Fitting a helical minibinder to a phage tail protein

The surface that the binder covered was a stretch of beta strands and their neighboring loops on a phage tail protein from Brachybacterium. Much of it consisted of small threonine and alanine side chains, with a few larger hydrophobic groups and scattered charges among them.

The target, possibly one domain of the full protein, had this sequence: MPNAIPATPADGNVKVVIATAVAGDIPTLAELTAAVDISCYLTADGFAYAVEQAAITDERLCSTETFNLPGRKTTTLALTGIDNTNSPLEDEYNEMADTLTEGAQRYAVYRSGLPYDAPFAAGQKVRVIPFLTGVKTEIAPEANSVLRSTWATFPNGPSQLVTLAA

The starting design was an 85-residue minibinder: GHGGGDSDEELAELIAFIMEILKAMMELLEEALEKGLSIEELRKRMAKITERFSKNPKFSPLAKKIAKQYMKFFEQYIEEEREHQ

Modelled complex:
Amino acid sequence: MPNAIPATPADGNVKVVIATAVAGDIPTLAELTAAVDISCYLTADGFAYAVEQAAITDERLCSTETFNLPGRKTTTLALTGIDNTNSPLEDEYNEMADTLTEGAQRYAVYRSGLPYDAPFAAGQKVRVIPFLTGVKTEIAPEANSVLRSTWATFPNGPSQLVTLAA
Amino acid sequence: GHGGGDSDEELAELIAFIMEILKAMMELLEEALEKGLSIEELRKRMAKITERFSKNPKFSPLAKKIAKQYMKFFEQYIEEEREHQ
């Protein structure tokens, strides 16, 4: 088995931006350029994203087998990252906390497989998640750690995998 | 030392708690849309979710804060959906 499938490491190859506007189903490069890049704010598990599809149980008279049909999808998203609020670093390095304004409509745009600092370009595939920004929870400070917060979100539209256009 | 290990475990626990309560509330929202639940019934079910997640005393204040905020989001979201139906 010398022919293991080659793989891309996750570290350094995830880009996440928070856009304030995405007019259509596919974000434009202009909308992405205007978005706040939070890739370097996020903790390693800071893009906590899940889609669960409930099974619709089919209980028929002739059911020797239970048939599970795909039901409605439930999307959850929580964002965890560096929070420099009130710190001397706040003026230059608090973009994540600044853009995640409670109650505001935002759009998470997630790209993997290319370096985090590679610009968005046509042909790239991204996940787009519209959400209302929810409650912020400051993570209890510990020695030898940095200050971080977790934001709950309310995904209020479909999570879509799209291909960027020019 | 390895104090980062304990911090990582506490962060993972917080994220997992948030994701679980969000899952429960989003499932409730989907049911409310499918069955046409009244806002009053939605509030009652949200209160039961809040009670369930508040049994963890470490996160009880967080559960209440999230649920209060999500109830506002759900009321707005459902009204908009029903006006477009």

Its first helix lay along the target from E142 to R72, while its third covered the region around the target's V135 and F154. All the structures and outcomes here were computed, and no affinity was measured. A script chose the mutations, all of them in the binder, and each variant was compared with its parent, the best design up to that point.

The first variant combined E30N and Y70M. On the first helix, E30 had formed a salt bridge with the target's R72. On the third, Y70 had lain against the target's T153 and F154 and hydrogen-bonded to their backbone. The pair was predicted to boost binding greatly, and this variant became the parent. N30 still touched R72 and now hydrogen-bonded to the target's T74 and the backbone of its K73, while M70 kept only the contact with F154. A short amide may suit the edge of a strand, and flexible methionine may settle easily against an aromatic ring, but neither mutation was tested alone.

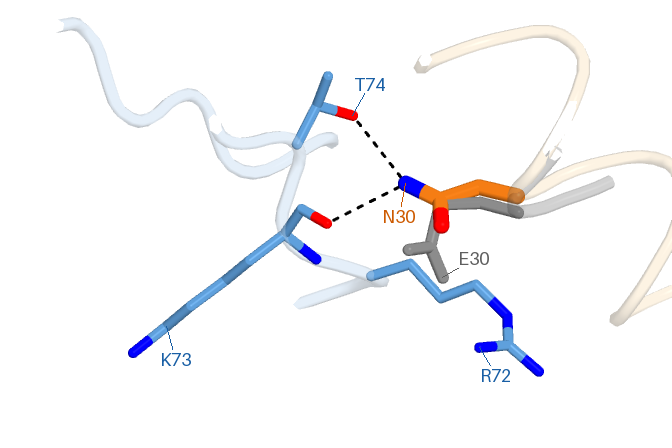
E30N beside the target's R72, K73 and T74, with the old side chain in gray, the new one in orange and target residues in blue. Each close-up shows one of several predicted models, with close polar atoms joined by dashes; the text counts only contacts that most of the models share.

Next came K23L, L33V, E34F and Q69M. K23 had a salt bridge to the target's E52, E34 rested against its R72, and L33 grazed that same arginine. Q69 hydrogen-bonded to the target's E102 and the backbone of V135. The result was a large predicted loss, with no reliable placement of the binder. Removing polar partners from two target glutamates could have been costly, though the blame could not be divided among the mutations.

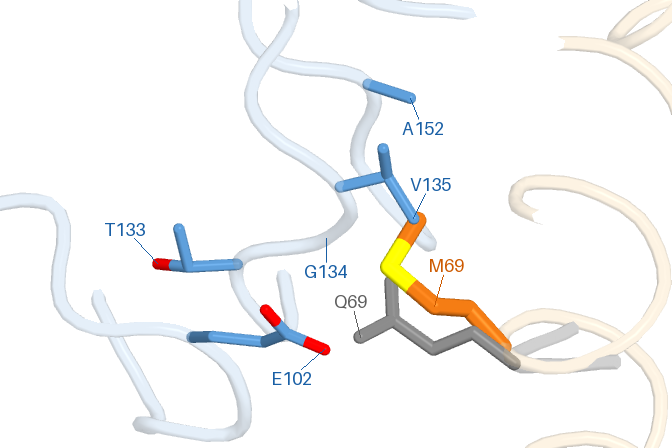
Q69M, laid onto the parent's pose, near the target's E102, G134 and V135.

Another variant paired E10K with I66L. E10 sat near the like charge of the target's E142, and I66 brushed its V135 and A152. These changes were expected to hurt considerably. K10 hardly reached E142, so the charge reversal brought no salt bridge. L66 packed against V135, but the binder's L29 and Y77 lost contact with the target's F154, and its E34 left R72. The helices may have shifted slightly, for reasons the contacts did not reveal.

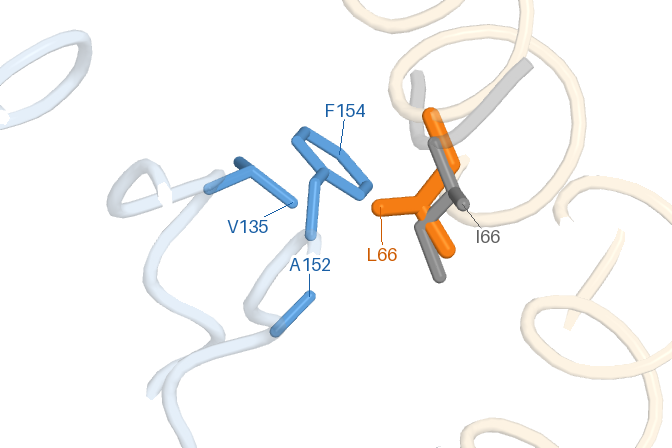
I66L among the target's V135, A152 and F154.

L11Y, L14S, K23E and Y77F were then made together. L11 had nestled among the target's T43, T80 and I139, and L14 against its T137 and I139. K23 paired with the target's E52, and Y77 lay on its F154 and N156. The predicted effect was strongly negative, and the complex could not be modelled with confidence. Serine at 14 would offer little hydrophobic surface, and glutamate at 23 would face another acid; both were plausible causes, but neither was isolated.

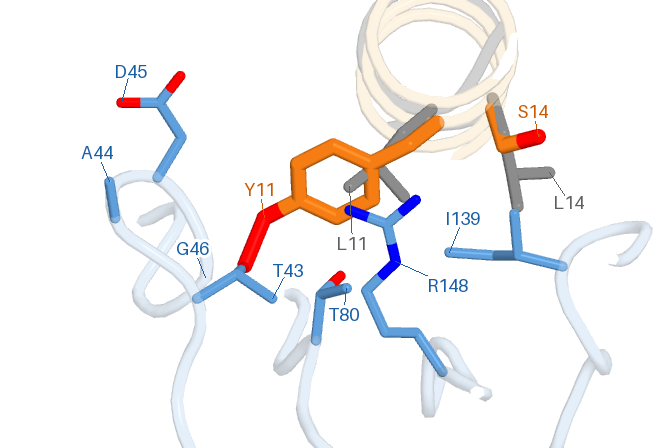
L11Y and L14S near the target's T43, T80, I139 and R148.

L11A changed only the leucine that touched the target's T43, T80 and I139. It was predicted to diminish binding sharply. Alanine kept I139 but reached neither threonine, and farther away the binder's L29 and Y77 came off the target's F154. This position apparently needed a side chain long enough to fill the space between the helix and the target.

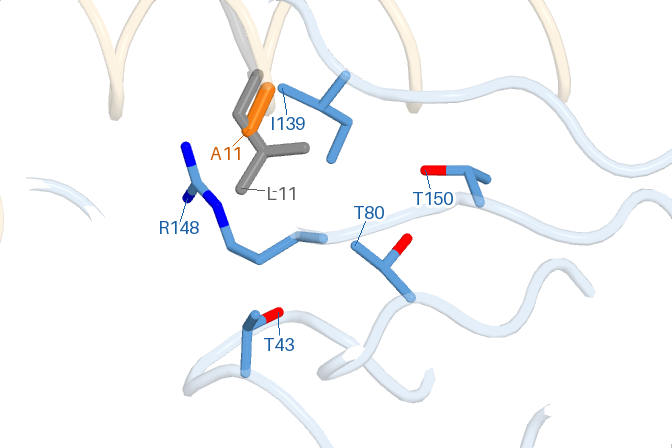
L11A with the target's T43, T80 and I139.

L33T replaced a leucine on the first helix that only skimmed the target's R72. A large predicted loss followed. Threonine skimmed R72 as well, while the binder's M19 picked up the target's A50 and its Y77 lost N156. Those small differences hardly explained the result. Threonine is more polar than leucine and less comfortable in a helix, so the cost may have been to the binder's own structure.

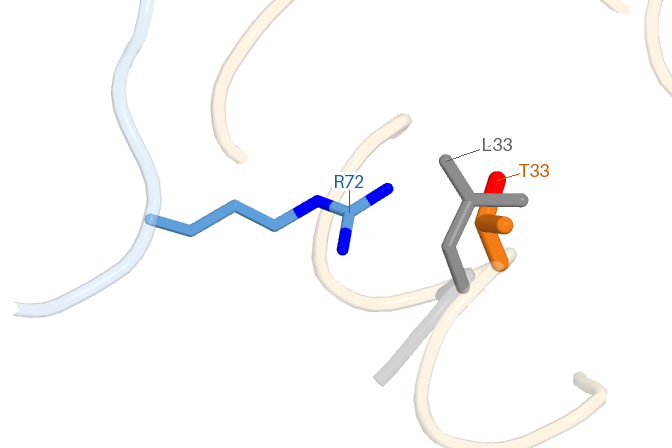
L33T next to the target's R72.

The following variant carried E34K, K65I, Q69E and F73M. E34 had touched the target's R72, K65 its V135, and Q69 both E102 and V135, while the binder's F73 covered the target's G103, L132 and F154. This set was expected to hurt badly, and it yielded no trustworthy pose. It would have placed lysine beside R72 and glutamate beside E102, and also removed an aromatic ring from a hydrophobic patch. Any of these might have contributed.

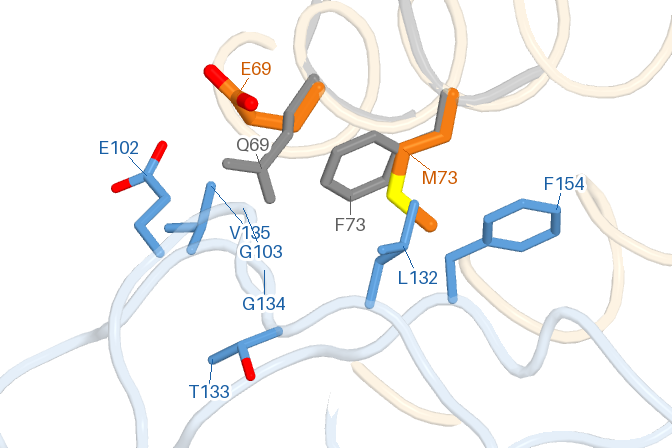
Q69E and F73M, laid onto the parent's pose, with the target's E102, L132, V135 and F154.

Then came I15V, E34I, K65L and Q69R. I15 sat on the target's T80, E34 on its R72 and K65 on its V135, and Q69 linked E102 to the backbone of V135. Together they were predicted to diminish binding substantially. I34 and L65 kept their predecessors' partners, and R69 made a salt bridge with E102, although the backbone hydrogen bond was gone. V15 only brushed the target, and the binder's L14 slipped off the target's I139. Looser packing along the first helix may have outweighed the new charge pair.

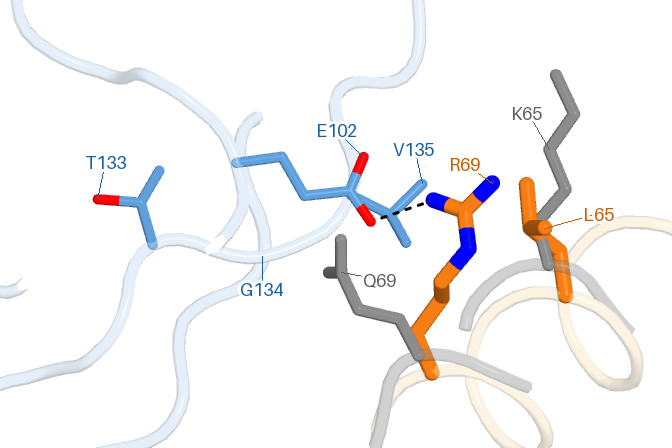
Q69R and K65L beside the target's E102, G134 and V135.

S7P altered a serine near the start of the first helix, which touched the target's E142 and hydrogen-bonded to its R148. Predicted binding was essentially unchanged, and the parent was retained. Proline made no lasting contact with the target, suggesting that the serine's interactions were dispensable. The first turn of a helix is also where proline is most easily accommodated.

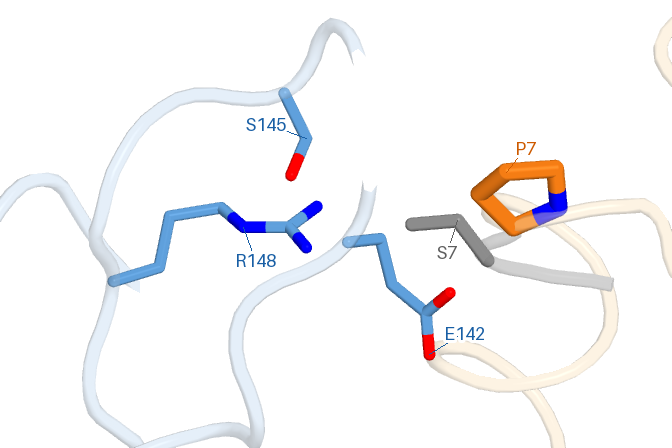
S7P near the target's E142, S145 and R148.

Its neighbor was the site of D8V, where the aspartate had made only glancing contact with the target's R148. Here the predicted effect was heavily negative, and no dependable pose emerged. So light a contact did not account for that. An aspartate can stabilize the beginning of a helix and attract an arginine from a distance, and valine might have forfeited both advantages.

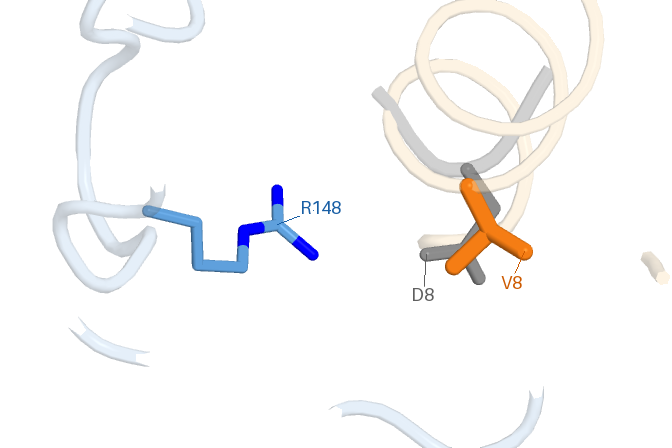
D8V, laid onto the parent's pose, with the target's R148.

Q69N shortened the glutamine that hydrogen-bonded to the target's E102 and V135 backbone and packed against E102, G134 and V135. This was a clear predicted gain, and the variant became the new parent. Asparagine kept the hydrogen bond to E102 and the packing on V135 but gave up the rest. Since contacts were lost, the benefit may have come from a compact amide that reached E102 with less crowding and less flexibility to surrender.

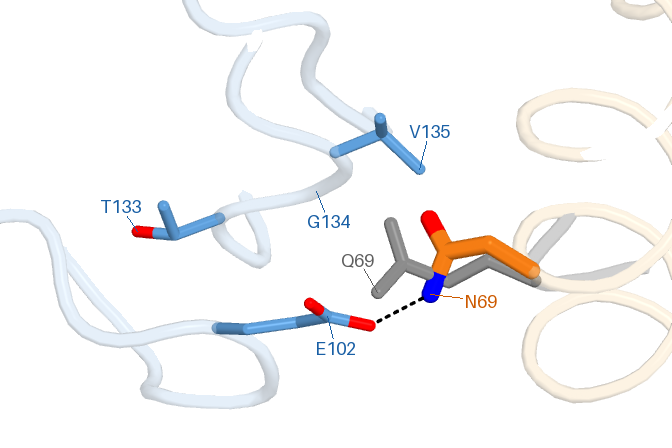
Q69N with the target's E102, G134 and V135.

On this parent, A24R was combined with E34D. A24 had no regular contact with the target, whereas E34 now formed a salt bridge with the target's R72. The combination was expected to hurt severely, leaving the binder without a convincing position. A bulky arginine might have disturbed the binder's fold, or a shorter acid might have altered the charge pair; this variant alone could not distinguish the two.

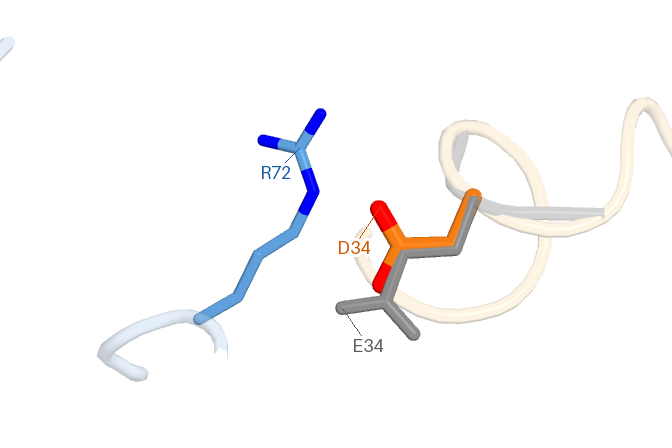
E34D, laid onto the parent's pose, beside the target's R72.

L11Y and L62F introduced aromatic rings on both contacting helices. L11 had packed among the target's T43, T80 and I139, and L62 had lightly touched its V135 and T137. The predicted loss was large. Y11 hydrogen-bonded to the target's T43 and the backbone of A44 and touched T80 and R148, but left I139. F62 lay on the target's T137 and T150. Meanwhile the binder's S7, L14 and I18 lost the target's E142, T137 and A152, respectively. Despite some new contacts elsewhere, the added bulk seemed to have displaced the first helix, and either ring could have been responsible.

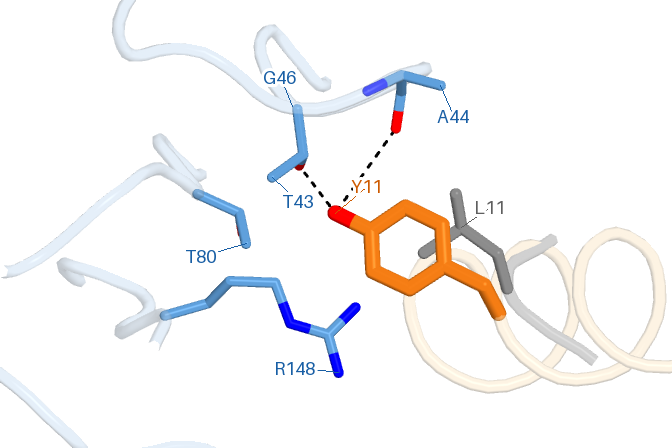
L11Y, with the parent laid onto the new pose, near the target's T43, A44, T80 and R148.

E34D was also tried by itself, shortening the glutamate that paired with the target's R72. It was predicted to leave binding about where it was, so the parent stayed. Aspartate preserved both the packing and the salt bridge, indicating that either acid could serve. That made A24R, alone or in combination, the likely source of the earlier pair's predicted loss.

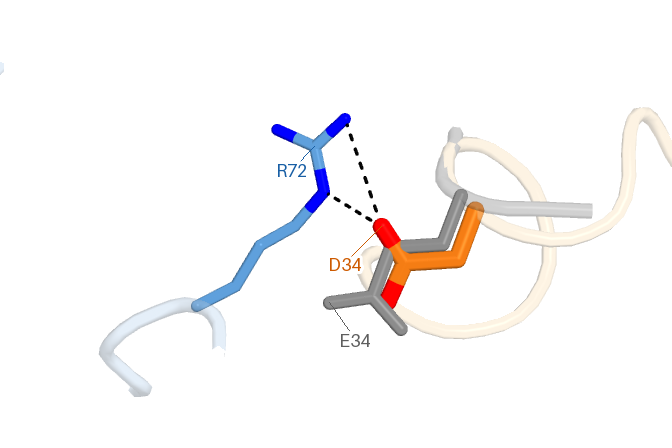
E34D with the target's R72.

A further variant brought together D6K, L11E, Y77F and E79K. D6 had grazed the target's E142, L11 sat among its T43, T80 and I139, and Y77 lay on its F154 and N156. E79 had no consistent contact. These mutations were predicted to boost binding, and all were carried forward. E11 kept the leucine's packing partners while adding a hydrogen bond to the target's T43 and a salt bridge to its R148. K6 rested against E142, F77 held the same partners as the tyrosine, and K79 stayed clear of the target. Glutamate plausibly offered the reach that alanine lacked without the bulk of tyrosine, though the credit belonged to the whole set.

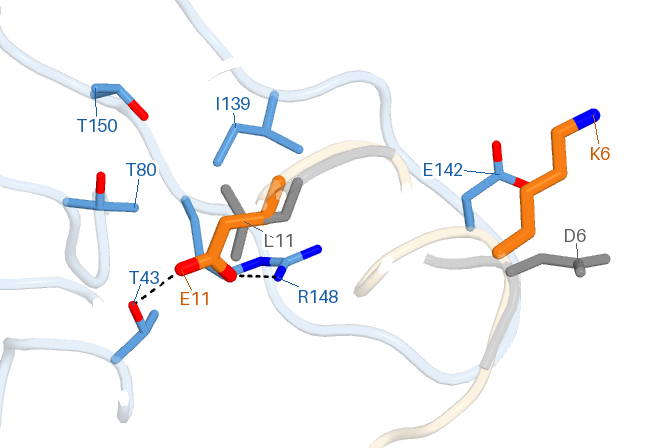
L11E and D6K near the target's T43, T80, I139, E142 and R148.

That variant was the best overall, with a confidently modelled interface and a large predicted gain over the start. It carried D6K, L11E, E30N, Q69N, Y70M, Y77F and E79K.

Its sequence was: GHGGGKSDEEEAELIAFIMEILKAMMELLNEALEKGLSIEELRKRMAKITERFSKNPKFSPLAKKIAKNMMKFFEQFIKEEREHQ

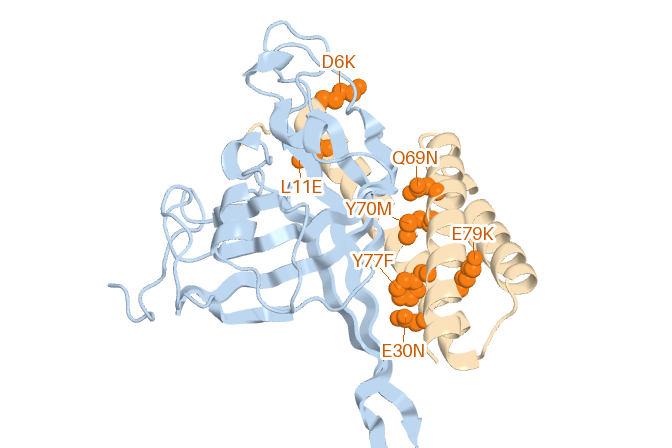
The whole final complex, with the target in pale blue, the binder in pale orange and the side chains that differ from the start as orange spheres.

For this target, the predictions favored a hydrophobic stripe with polar partners along its edges. Binder residues L14, I15, I18, M19 and L22 covered the target's threonines and alanines, and binder residues M26, L29, M70, F73, F74 and F77 gathered around its F154, although none was varied alone. At the edges, the favored design had a long, slender side chain at 11, with glutamate reaching the target's T43 and R148, and a short amide at 69 for its E102. It also had asparagine at 30 for the target's K73 backbone and T74, lysine at 23 opposite its E52, and an acid at 34 near its R72.

The predictions argued against alanine at 11, valine at 8 and threonine at 33. Less directly, they discouraged aromatic bulk at 11 and 62, arginine at 24, and introducing like charges opposite the target's E52, R72 or E102. Lightly contacting positions deserved care as well, since some tolerated a change and others brought large predicted losses.